Q: How does a helical protein grip a surface that mixes greasy side chains, charges and exposed backbone, when burying any polar group costs it its water? Here that surface belongs to primosomal replication protein N from Betaproteobacteria.

The target: MNRLELEASVVEMGSLRYTPAGIPAIECTLTHAGSVLEAGTPRQIEFNISAVALGEIVEGVMALGLGQPVRLSGFLARKHRNSRTLVFHITALQEIGRD

The starting minibinder, 91 residues long: GLREVRRAAEAVLGEMAPYVSEEGAREVLRLILASKKGRSHARFLRKDFDSIREQVEESGAGEEEKARMMRYRNTFLIRIMIKMVRRAIAQ

A: We can compare each candidate with the template, the best design so far, on which it is built. All structures and binding effects here are computed, not measured. Mutations are always in the binder.

Q: What happens with Lys47 to Leu in helix 3 and Arg79 to Asn in helix 4?

A: Predicted binding is greatly reduced, and no reliable complex emerges. Lys47 only grazes the target, but Arg79 forms a salt bridge with target Glu59. A short, neutral Asn cannot replace that charge, though either mutation could be responsible.

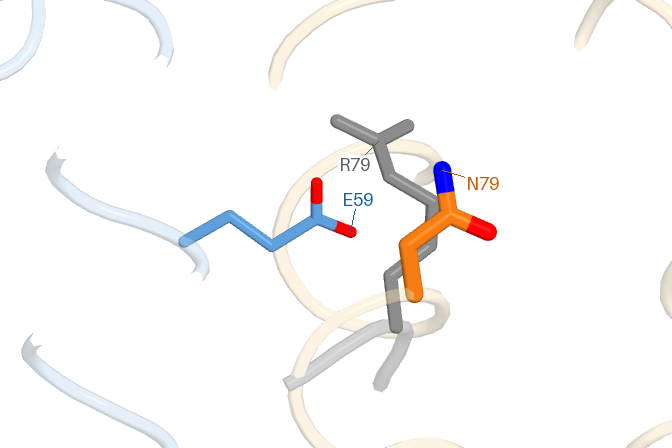
Arg79 to Asn beside target Glu59, with the old side chain gray, the new one orange and the target blue. Dashes in these pictures mark polar contacts in a single prediction; some don't hold up in repeat predictions, and the text doesn't count them.

Q: And Arg43 to Gln with Leu77 to Pro?

A: The pair is computed to be strongly unfavorable, leaving the binder's placement uncertain. Arg43 hardly reaches target Leu66, while Leu77 rests against target Leu16. Proline lacks a backbone NH and may distort helix 4.

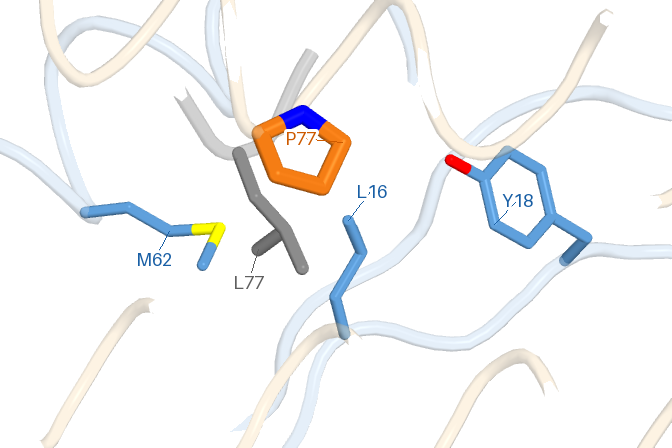
Leu77 to Pro, with target Leu16, Tyr18 and Met62.

Q: What about Arg3 to Glu and Arg87 to Lys?

A: Predicted binding is sharply reduced, with no dependable pose. Arg3, in helix 1, makes no lasting target contact; Arg87, in helix 4, pairs with target Glu95. Lys keeps the positive charge, so the contacts do not explain so large a loss.

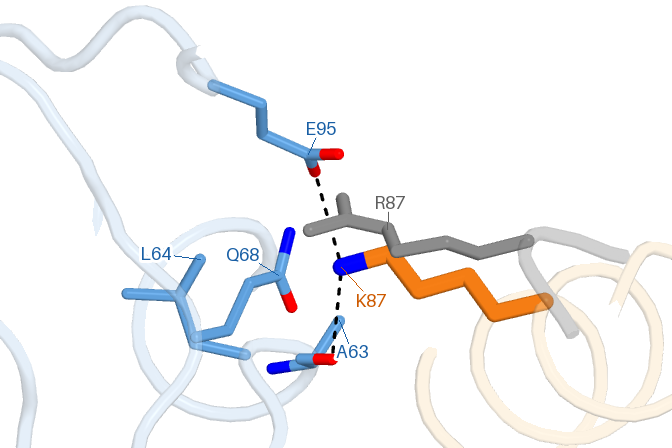
Arg87 to Lys, with target Gln68 and Glu95.

Q: How do Gln55 to Met, Phe76 to Ile and Arg79 to Met fare?

A: Together they are computed to be highly unfavorable, and the binder finds no clear position. In the template, Gln55 hydrogen-bonds to the backbone of target Leu16 and Tyr18, and Phe76 nestles among target Leu16, Pro24, Val58 and Glu59. This candidate gives up the amide, the ring and Arg79's charge at once.

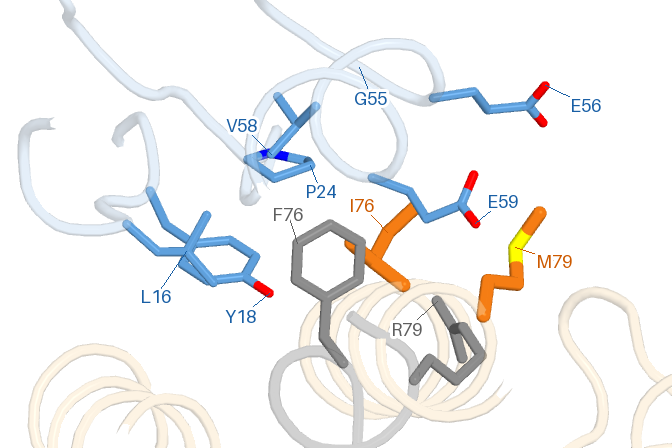
Phe76 to Ile and Arg79 to Met, with target Leu16, Pro24, Val58 and Glu59.

Q: Leu45 to Phe with Arg87 to Asp?

A: Predicted binding is much reduced, without a trustworthy complex. Leu45, in helix 3, just brushes target Met62. Phe might crowd that spot, and Asp might repel target Glu95, Arg87's former partner.

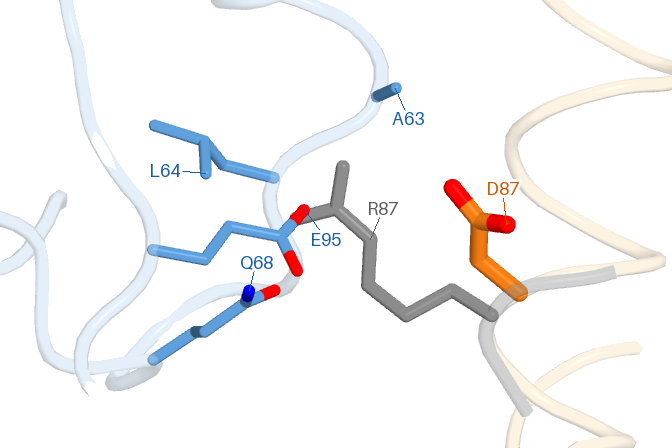
Arg87 to Asp, with target Ala63 and Glu95.

Q: What of Phe44 to Met, Lys47 to Asn and Arg73 to Val?

A: This candidate is computed to be very unfavorable, and its pose is unresolved. The template's Phe44 lies against target Met13, Met62 and Leu66, and its Arg73 against target Tyr18. Val is short and a poor helix former, which may contribute.

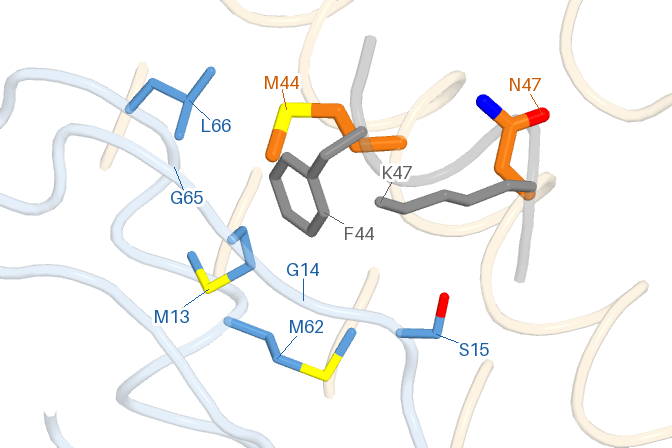
Phe44 to Met and Lys47 to Asn, overlaid on the template's pose, with target Met13, Ser15, Met62 and Leu66.

Q: Suppose we take Phe44 to Tyr, Arg73 to Tyr and Arg79 to Asn?

A: Predicted binding is reduced. Tyr73 meets target Tyr18 and Gly22, but Tyr44 only skims target Leu66, and Asn79 lets go of target Glu59. Binder His41 also loses its backbone hydrogen bond to Leu66. The losses apparently outweigh the gains.

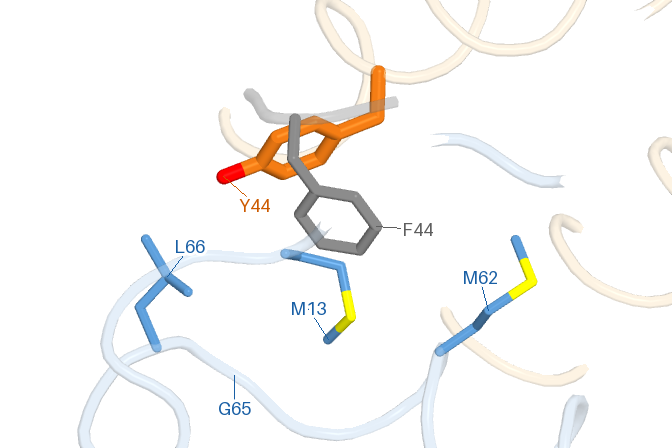
Phe44 to Tyr, with target Met13, Met62 and Leu66.

Q: And Arg43 to Lys with Lys83 to Arg?

A: Predicted binding is essentially unchanged, so the template stays. Lys43 makes no lasting contact. In helix 4, Arg83 keeps Lys83's salt bridge to target Glu59 and its contact with target Ala63. Binder Arg87 trades target Glu95 for the backbone of target Ala63 and Leu64.

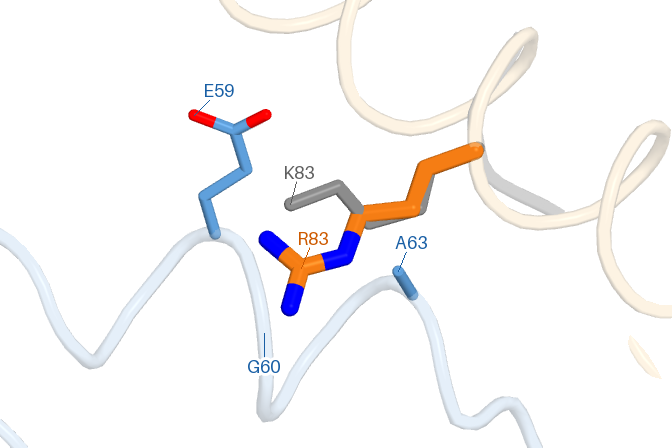
Lys83 to Arg, with target Glu59 and Ala63.

Q: What do Phe44 to Ile and Met84 to Lys do?

A: Predicted binding is greatly improved, and this candidate becomes the template. Met84 simply leans on target Ala63; Lys84 keeps that contact and hydrogen-bonds to the backbone of target Met62 and Leu64. Carbonyls exposed at the end of a helix suit a positive donor, which may explain the gain. However, Ile44 gives up Phe44's packing, and binder Lys47 and Ser51 gain bonds to the backbone of target Gly14 and Leu16, so neither mutation earns sole credit.

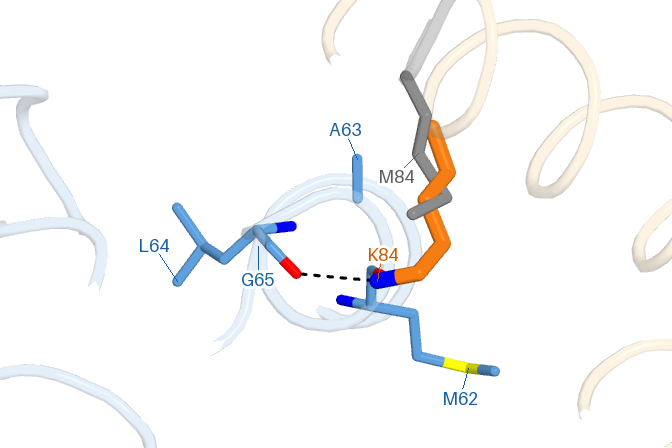
Met84 to Lys, with target Met62, Ala63 and Leu64.

Q: How about Phe76 to Tyr and Ile80 to Met, both in helix 4?

A: They are computed to be unfavorable. Met80 touches target Glu59 and Met62 just as Ile did. Tyr76 keeps target Leu16 and Pro24 but loses Val58 and Glu59, suggesting that its hydroxyl fits poorly in this largely nonpolar patch.

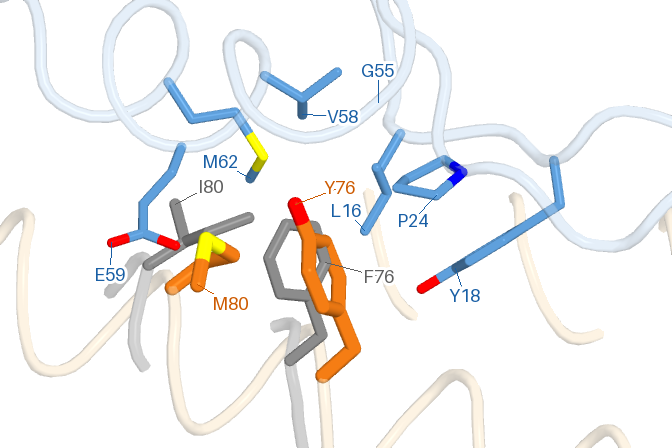
Phe76 to Tyr and Ile80 to Met, with target Leu16, Pro24, Glu59 and Met62.

Q: Gln55 to Tyr with Arg73 to Phe?

A: Predicted binding is severely reduced, and no convincing complex forms. Gln55 lies along target Arg17 and Tyr18, bonding to the latter's backbone, while Arg73 also holds Tyr18. Rigid rings may be unable to reproduce that arrangement.

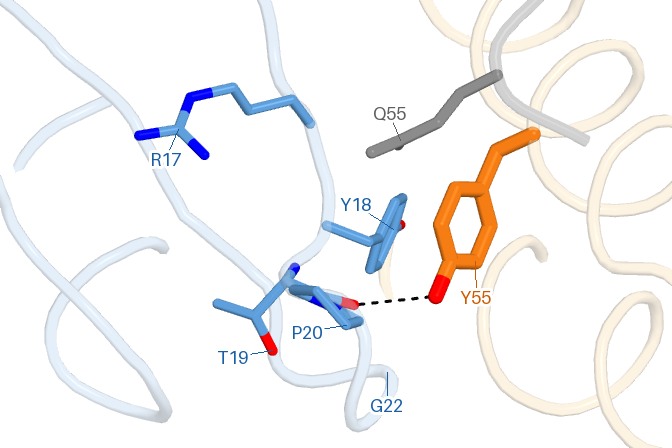
Gln55 to Tyr, with target Arg17 and Tyr18.

Q: What follows from Lys47 to Arg and Arg87 to Tyr?

A: The combination is computed to be strongly unfavorable. Arg47 keeps hydrogen bonds to target Gly14 and Ser15 and adds the Met13 backbone. Tyr87 exchanges target Ala63 and the Glu95 salt bridge for contact with Gln68. Binder Gln55 and Arg73 also loosen their hold on target Tyr18, so the cost may be spread across the interface.

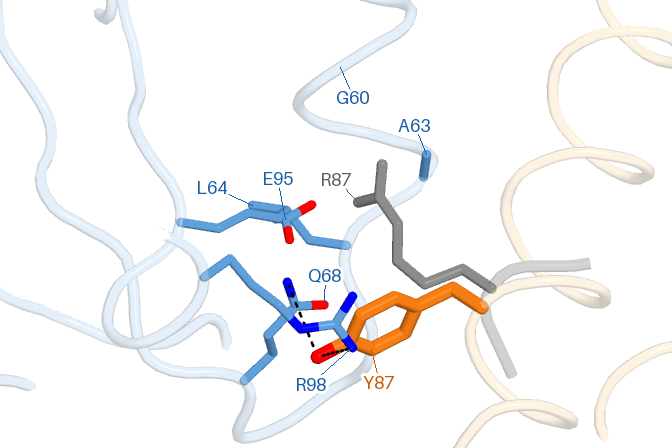
Arg87 to Tyr, with target Ala63, Gln68 and Glu95.

Q: And Arg39 to Met, Asp48 to Asn and Thr75 to Ala?

A: Predicted binding is improved, and all three pass into the template. Positions 39 and 75 have no lasting target contact before or after. In helix 3, Asn48 retains Asp48's hydrogen bond to the backbone of target Leu16, though not its packing. A neutral amide may be cheaper to bury than a carboxylate, but the contacts alone do not explain the gain.

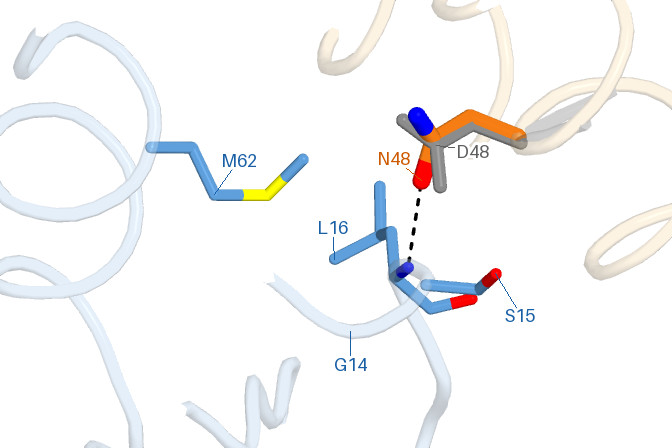
Asp48 to Asn, with target Ser15 and Leu16.

Q: What about Lys47 to Arg, Lys83 to Arg and Arg87 to Leu?

A: These leave predicted binding about unchanged and are not kept. Arg47 bonds to target Ser15 instead of the Met13 backbone. Leu87 loses the salt bridge to target Glu95, while Arg83 gains one to target Glu59, perhaps in compensation.

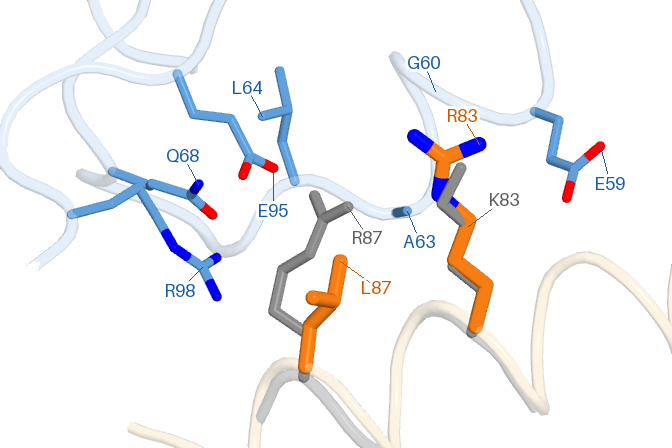
Lys83 to Arg and Arg87 to Leu, with target Glu59, Ala63 and Glu95.

Q: How does Ser51 to Tyr with Phe76 to Trp turn out?

A: Predicted binding is greatly reduced. Tyr51, in helix 3, spreads over target Ser15, Leu16 and Arg17 but lacks serine's bond to the Leu16 backbone. Trp76 touches target Pro24 and Glu56, abandoning Leu16, Val58 and Glu59. Both may be too bulky.

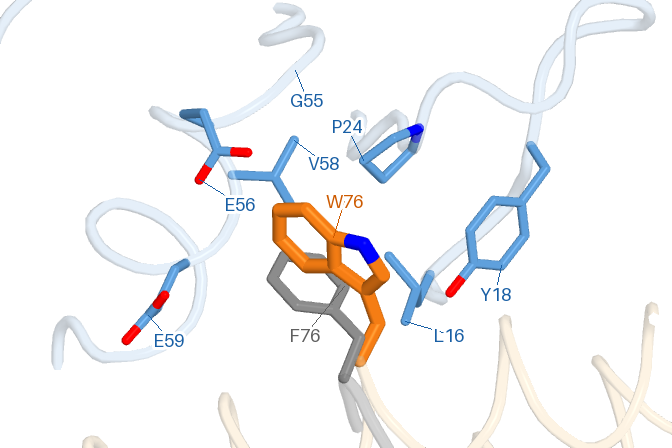
Phe76 to Trp, with target Leu16, Pro24, Glu56 and Val58.

Q: Asn48 to Phe with Arg73 to Tyr?

A: That pairing is computed to be highly unfavorable. Phe48 reaches target Met13, Leu16, Ile26 and Met62 but forfeits the backbone hydrogen bond, while Tyr73 stays on target Tyr18. Binder Phe76 loses target Leu16 and Glu59, so the new packing may come at the expense of the old.

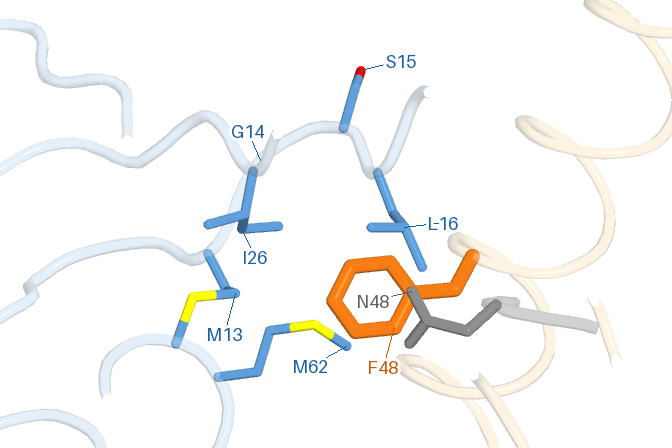
Asn48 to Phe, with target Met13, Leu16, Ile26 and Met62.

Q: What happens with Ile44 to Phe and Phe76 to Leu?

A: Predicted binding is roughly unchanged, and the template stands. Phe44 regains contact with target Met62. Leu76 loses target Val58 but keeps Leu16, Pro24 and Glu59, so a ring seems dispensable there, at least alongside Phe44.

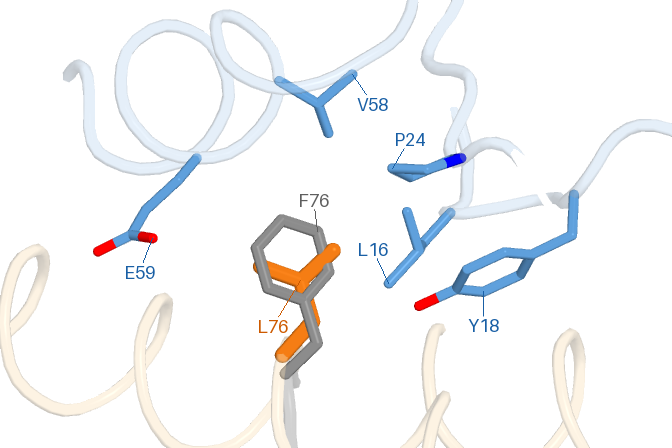
Phe76 to Leu, with target Leu16, Pro24, Val58 and Glu59.

Q: And Lys47 to Gln with Asn48 to Leu?

A: Predicted binding is sharply reduced. Gln47 releases target Met13 and Ser15, and Leu48 touches target Met62 instead of bonding to Leu16. Binder Ser51 and Gln55 lose their existing bonds to the target backbone, though Gln55 finds another at Leu16. Helix 3's polar contacts appear to depend on each other.

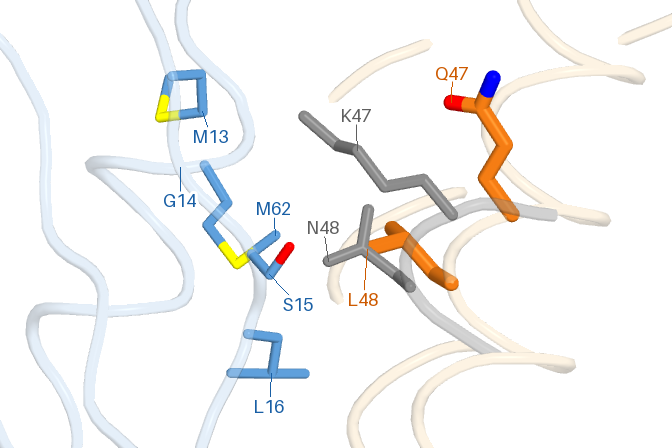
Asn48 to Leu and Lys47 to Gln, with target Met13, Ser15, Leu16 and Met62.

Q: Which design comes out best overall?

A: The one carrying Phe44 to Ile, Met84 to Lys, Arg39 to Met, Asp48 to Asn and Thr75 to Ala. Its predicted binding is greatly improved over the start, and its interface is modelled with confidence.

Its sequence: GLREVRRAAEAVLGEMAPYVSEEGAREVLRLILASKKGMSHARILRKNFDSIREQVEESGAGEEEKARMMRYRNAFLIRIMIKKVRRAIAQ

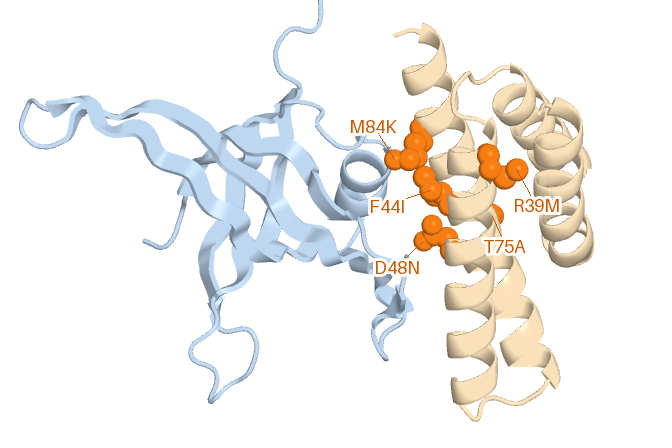
The final complex, with the target pale blue, the binder pale orange and side chains that differ from the start as orange spheres.

Q: So what does this target want from a binder?

A: On helix 3, the predictions favor polar side chains, Lys47, Asn48, Ser51 and Gln55, that hydrogen-bond to the target backbone at Met13, Leu16 and Tyr18. On helix 4, they favor a moderately sized hydrophobe at 76, Phe or perhaps Leu, against target Leu16 and Pro24, with Ile80 on target Met62. Long positive residues complete the interface: Arg73 on target Tyr18, Arg79 and Lys or Arg83 by target Glu59, and Lys84 at the backbone of target Met62 and Leu64. Arg87 pairs with target Glu95, though that bridge can sometimes be spared.

Because the mutations come in groups, the cautions are inferences. The predictions argue against greasy or aromatic residues at 48, 51 and 55, Tyr or Trp at 76, a neutral residue at 79, an acid at 87 and proline within helix 4.